User: The target is a bacterial glyoxalase/fosfomycin resistance/dioxygenase domain-containing protein: MDYDEYRRKYVVDPPPKPRFEFAGVKGLALFYEDYERAVDFYTEVLGDPVYVEGTGTKSWAVGDTWLTLLRGTDGNPRNVEVPLVTATPQEADRLQRAFIAAGGTGQDPFNTLMGVPVRYCAVTDPLGVELLIYCPLPTID

The starting nanobody is: QLQLVESGGGLVQAGGSMRLSCAASRNFRGYIIGWHRQAPGKQRELVAKILSFFTDYADSVKGRFTISRDNTKNTVYLQMNSLKVEDTAVYYCAAEEPNTEETYWGQGTQVTVSS

How does it sit on the target?

Model: Every structure and outcome here is computed, not measured. With each chain numbered sequentially, the binder's R29 in CDR1 and framework R69 form salt bridges with target E81 and E130. CDR2 lies against the target's Y120, M114 and L132 and reaches its helical K9 and Y10. CDR3 meets target Q107, D108 and F110. This design is our first parent.

User: What does R29N/L51K do?

Model: It ranks far worse, with no reliable pose. Asparagine may be too small to fill R29's place by target E81, A122 and E130, and lysine brings a charge where L51 rests against target Y120. Either could be responsible.

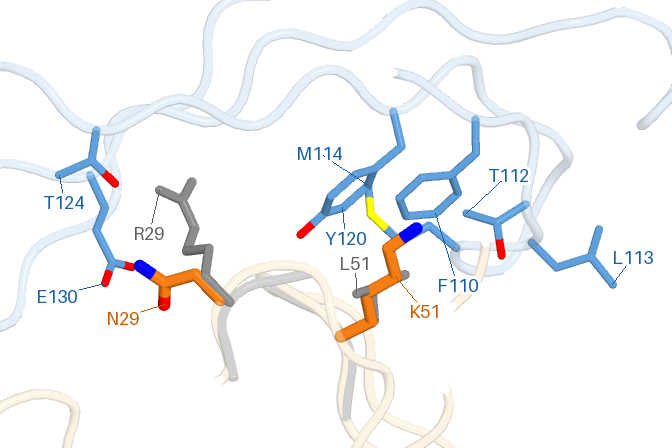
R29N/L51K overlaid on the parent's pose near target Y120 and E130, with old side chains gray, new ones orange and target residues blue. Throughout, dashed lines are the polar contacts of just the one model drawn; the discussion ignores those that don't recur across predictions.

User: And G30L/S52F?

Model: This pair is expected to hurt badly, and its placement is uncertain. G30 only grazes the target, while S52 hydrogen-bonds to target E81 and Y120. Phenylalanine lacks that hydroxyl, and both larger residues may crowd the site.

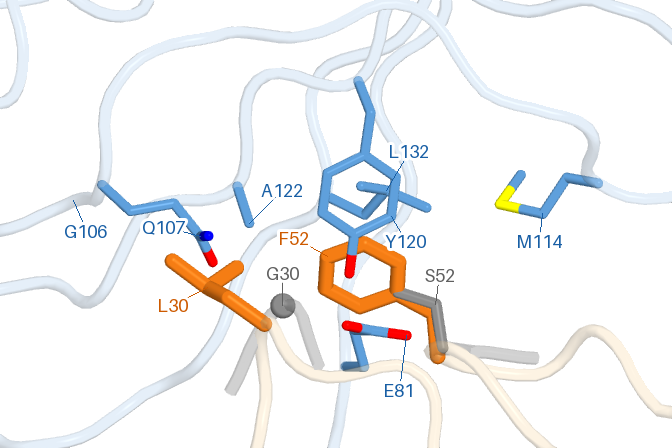
G30L/S52F on the parent's pose, near target E81, Q107 and Y120.

User: How about L51N/F53Y?

Model: It ranks far below the parent and finds no convincing pose. Asparagine makes the contact with target Y120 polar, while tyrosine adds a hydroxyl where F53 meets target M114, L132 and Y134. The first may weaken packing, and the second may lack room.

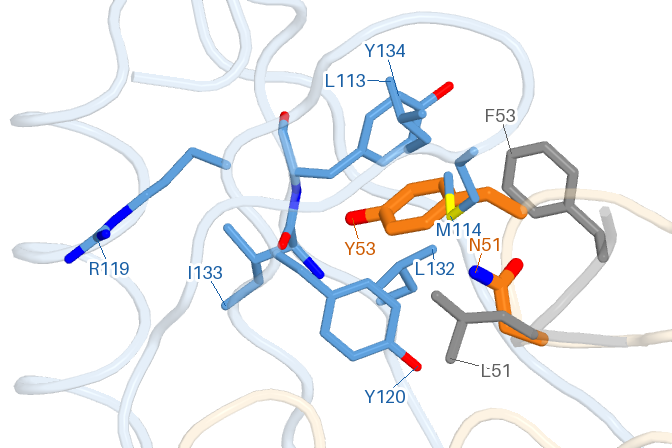
L51N/F53Y on the parent's pose, beside target M114, Y120 and L132.

User: What happens with S52G/P98A?

Model: The mutant ranks much worse, without a dependable pose. Glycine removes the hydroxyl facing target E81 and Y120, and alanine replaces the proline ring against target F110. Both binder loops might also loosen.

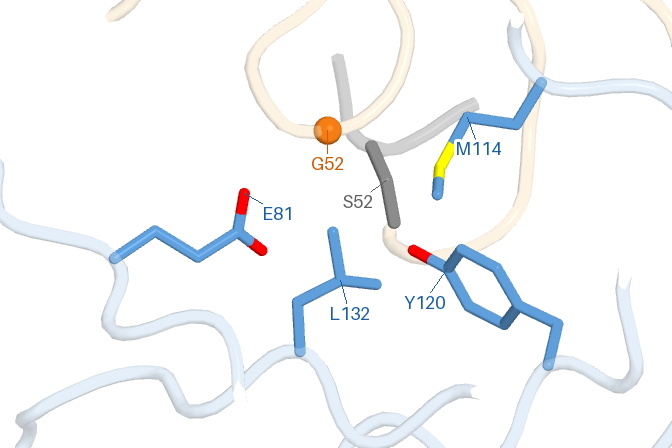
S52G among target E81, M114, Y120 and L132.

User: And S52G/D56Y/N99Q?

Model: These changes are expected to hurt greatly, leaving the pose unresolved. Besides the serine hydroxyl, they remove the charge that pairs D56 with target K9 and lengthen the amide that bonds to target D108's backbone.

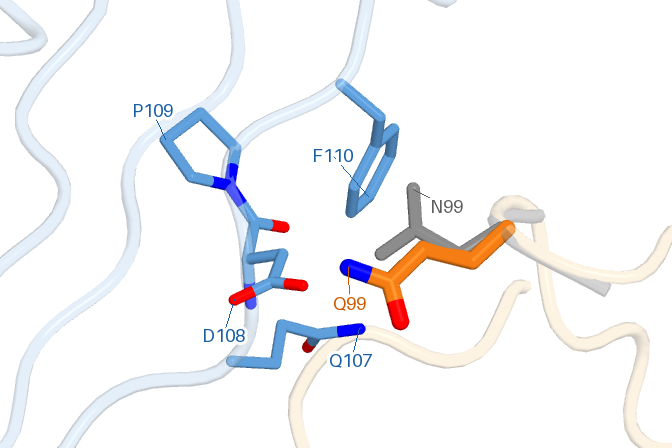
N99Q on the parent's pose, near target D108 and F110.

User: What about just S52G/N99Q?

Model: It also ranks far worse, with no clear placement. Keeping D56 for target K9 is therefore not enough, though the effects of the serine and asparagine changes cannot be separated.

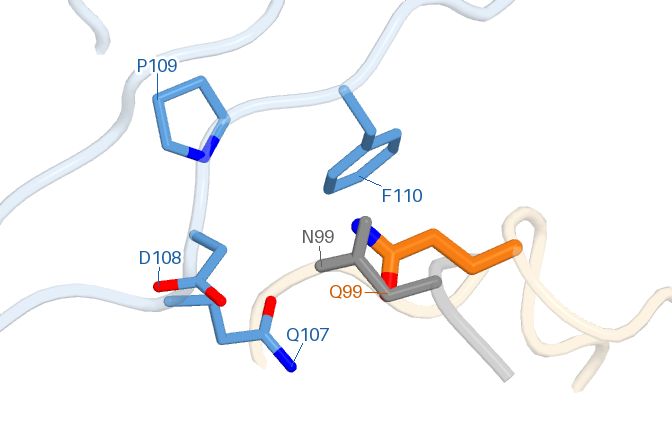
N99Q beside target Q107, D108, P109 and F110.

User: How does I32P/L51A/T55W fare?

Model: It ranks much worse, and no trustworthy pose emerges. I32 and T55 only brush target T112 and Y10, respectively, but proline could distort the backbone and tryptophan could clash. Alanine also offers target Y120 less surface than leucine does.

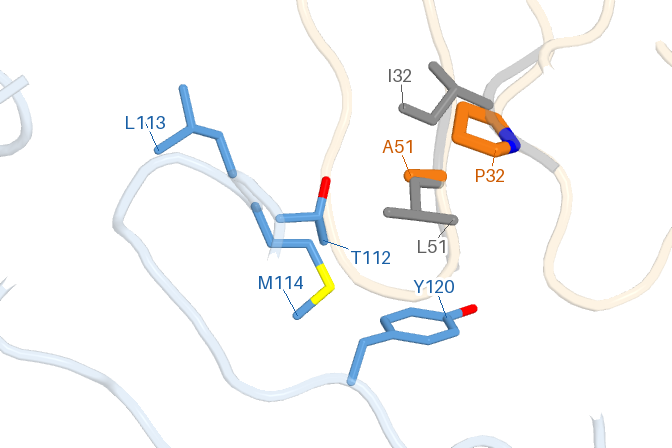
I32P/L51A on the parent's pose, near target T112 and Y120.

User: And S52I/P98G?

Model: The pair is expected to hurt severely, with no settled pose. Isoleucine puts a branched hydrocarbon where serine bonds to target E81, and glycine leaves no side chain to cover target F110.

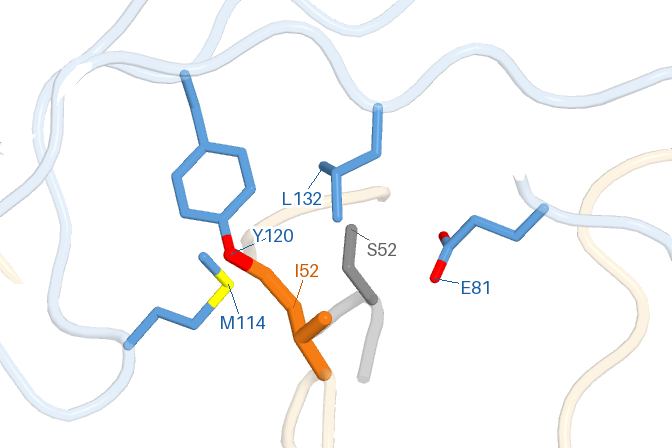
S52I beside target E81, Y120 and L132.

User: What of L51F/S52G?

Model: This ranks far worse and cannot be placed reliably. A rigid ring may fit target Y120 less well than leucine, but the mutant also gives up S52's hydrogen-bonding side chain.

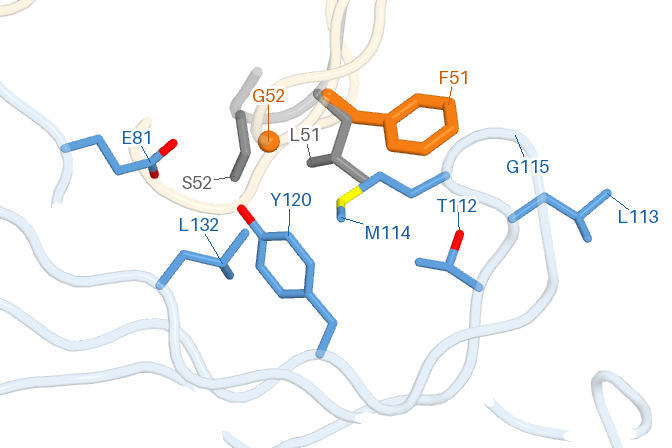
L51F/S52G on the parent's pose, near target E81, M114 and Y120.

User: What does R29F/G30Y do?

Model: It ranks worse. F29 lies against target E81, A122, E130, L131 and L132 without arginine's salt bridges. Y30 reaches further than glycine, bonding to target T124 and the backbone of T105. Meanwhile, S52 loses its bond to target Y120, and F53 leaves target M114 and Y134, so filling this space may disturb CDR2.

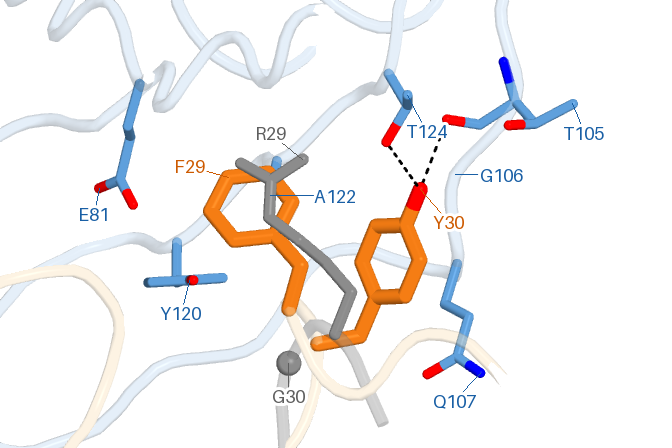
R29F/G30Y among target E81, T105, A122 and T124.

User: And I32L/F53L/F54Y?

Model: The combination ranks far worse, with no credible pose. Leucine replaces the ring against target M114, L132 and Y134, and tyrosine adds polarity where F54 meets target Y10, M114 and G115. I32 hardly contacts the target, though its change could matter too.

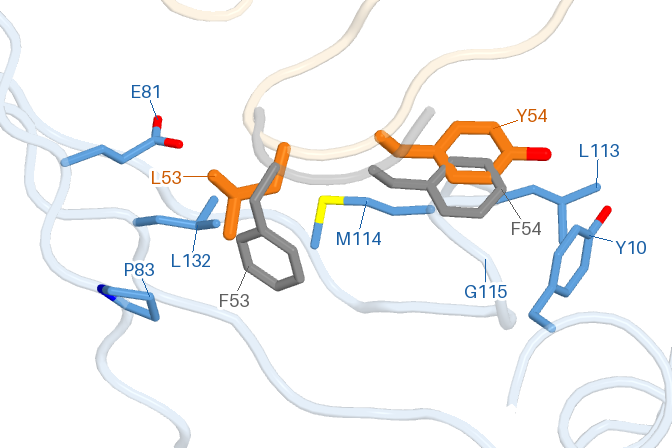
F53L/F54Y near target Y10, M114 and L132.

User: How about L51M/S52M/F53R?

Model: It is expected to hurt badly, and the pose is undetermined. Three long, flexible side chains may overfill the area around target Y120 and M114, while removing S52's hydroxyl and putting charge at F53's hydrophobic contact.

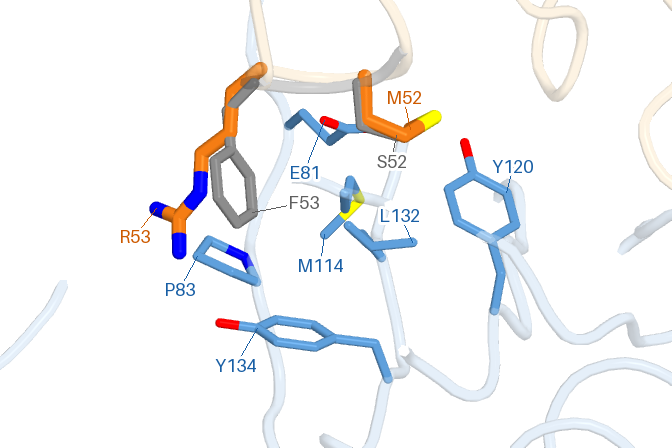
S52M/F53R on the parent's pose, near target E81, M114 and Y120.

User: What happens with R29A/F53L/F54M?

Model: This mutant ranks much worse and lacks a reliable placement. Alanine cannot reach arginine's partners, target E81, T124 and E130, and both CDR2 rings against target M114 are gone.

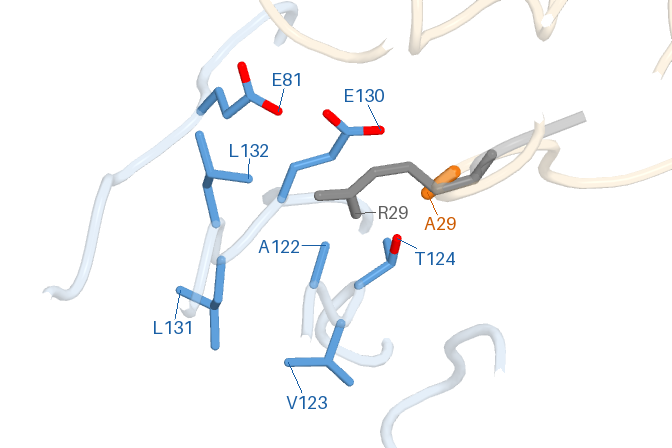
R29A beside target E81, T124 and E130.

User: How does R29H/L51V/F54W compare?

Model: It ranks worse. H29 gives up the salt bridges but hydrogen-bonds to target E81, T124 and the backbone of V123. V51 touches target M114 as well as Y120, and W54 keeps phenylalanine's partners. Elsewhere, Y31 engages target Q107 and S52 meets target L132, while F53 leaves target Y134 and D56 stops packing against target Y10. These mixed shifts do not clearly explain the drop.

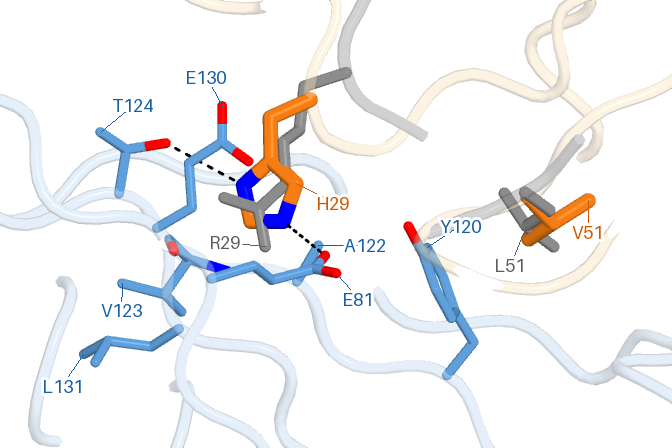
R29H/L51V near target E81, Y120, T124 and E130.

User: And R29S/F53P?

Model: It ranks far worse, without a clear pose, so the starting design remains the parent. Serine is probably too short to fill R29's place by target A122 and E130. Proline removes the aromatic contact with target L132 and may bend CDR2.

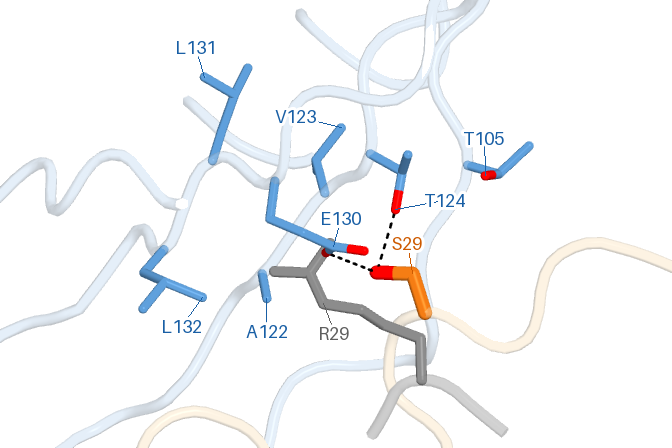
R29S beside target A122, T124 and E130.

User: What about R29Y/F53H/Y57F?

Model: It ranks far better and becomes the parent. In place of arginine's salt bridges, Y29 hydrogen-bonds to target E81 while lying against target E81, A122, V123 and E130. H53 trades phenylalanine's hydrophobic contacts for side-chain and backbone bonds to the same glutamate. F57 bonds through its backbone to target K9, where Y57 had no lasting contact.

Binder K62 and D70 gain bonds to target K9 and N79, respectively, S52's packing shifts from target Y120 to L132, and N99 leaves target F110. Rings that both fill space and donate hydrogen bonds may suit the area around target E81, but no single change can be credited.

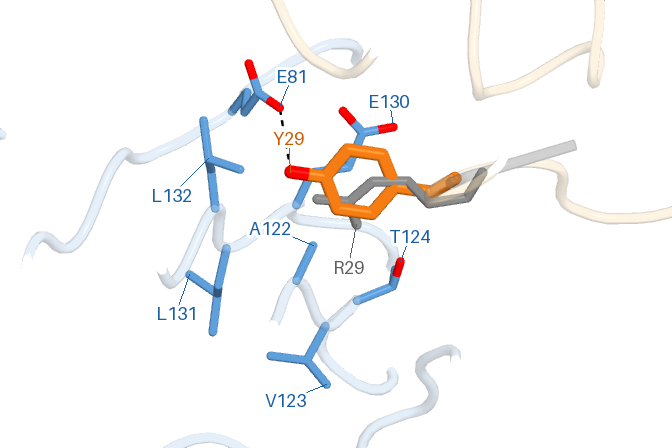
R29Y among target E81, A122, V123 and E130.

User: And Y31I/E97D?

Model: This pair is expected to help, and it is carried forward. Y31 was bonded to and resting against target Q107, which I31 only grazes. D97 now hydrogen-bonds to that glutamine, which E97 hardly touched in the parent, and N99 engages it too. Removing the ring may give CDR3 better access, though neither change is seen alone. The gain comes despite F54 leaving target G115 and both D70 and N71 losing bonds to target N79.

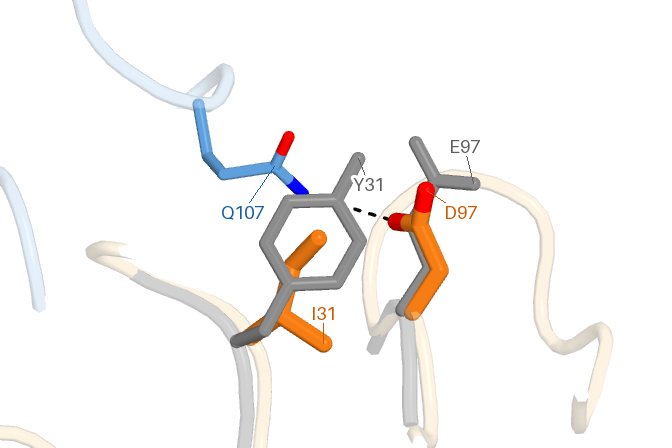
Y31I/E97D beside target Q107.

User: Which design ranks best overall?

Model: The one carrying R29Y/Y31I/F53H/Y57F/E97D ranks far better than the start, with moderate confidence in its predicted interface. Its sequence is: QLQLVESGGGLVQAGGSMRLSCAASRNFYGIIIGWHRQAPGKQRELVAKILSHFTDFADSVKGRFTISRDNTKNTVYLQMNSLKVEDTAVYYCAAEDPNTEETYWGQGTQVTVSS

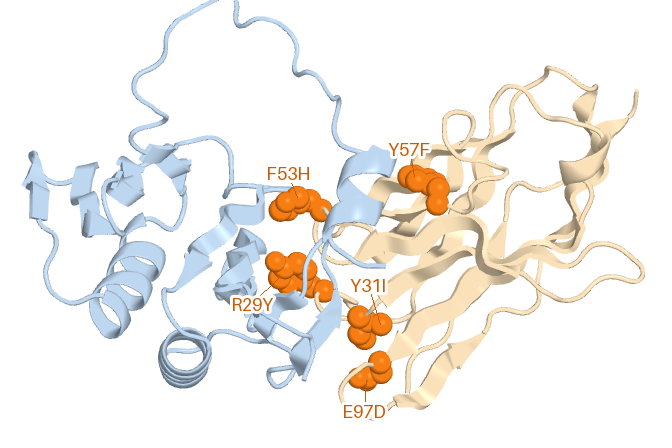
The whole final complex, with the target pale blue, the binder pale orange and the side chains that differ from the start as orange spheres.

User: What does this target want from a binder?

Model: The predictions favor hydrogen-bond donors gathered around target E81: a tyrosine at binder position 29 that also covers target A122 and V123, a small serine at 52 and a histidine at 53, with R69 pairing with target E81 and E130. Beside these, they favor hydrophobic L51, F54 and P98 over the target's F110, M114 and Y120. At the edges, acidic D56 and D59 pair with target K9, and short polar D97 and N99 bond to target Q107.

They suggest avoiding small residues at 29, bulk at 30 and non-aromatic residues at 53. Every mutant replacing L51, S52, F54 or P98 also ranks worse. Since all the changes come in combinations, each of these preferences remains an inference.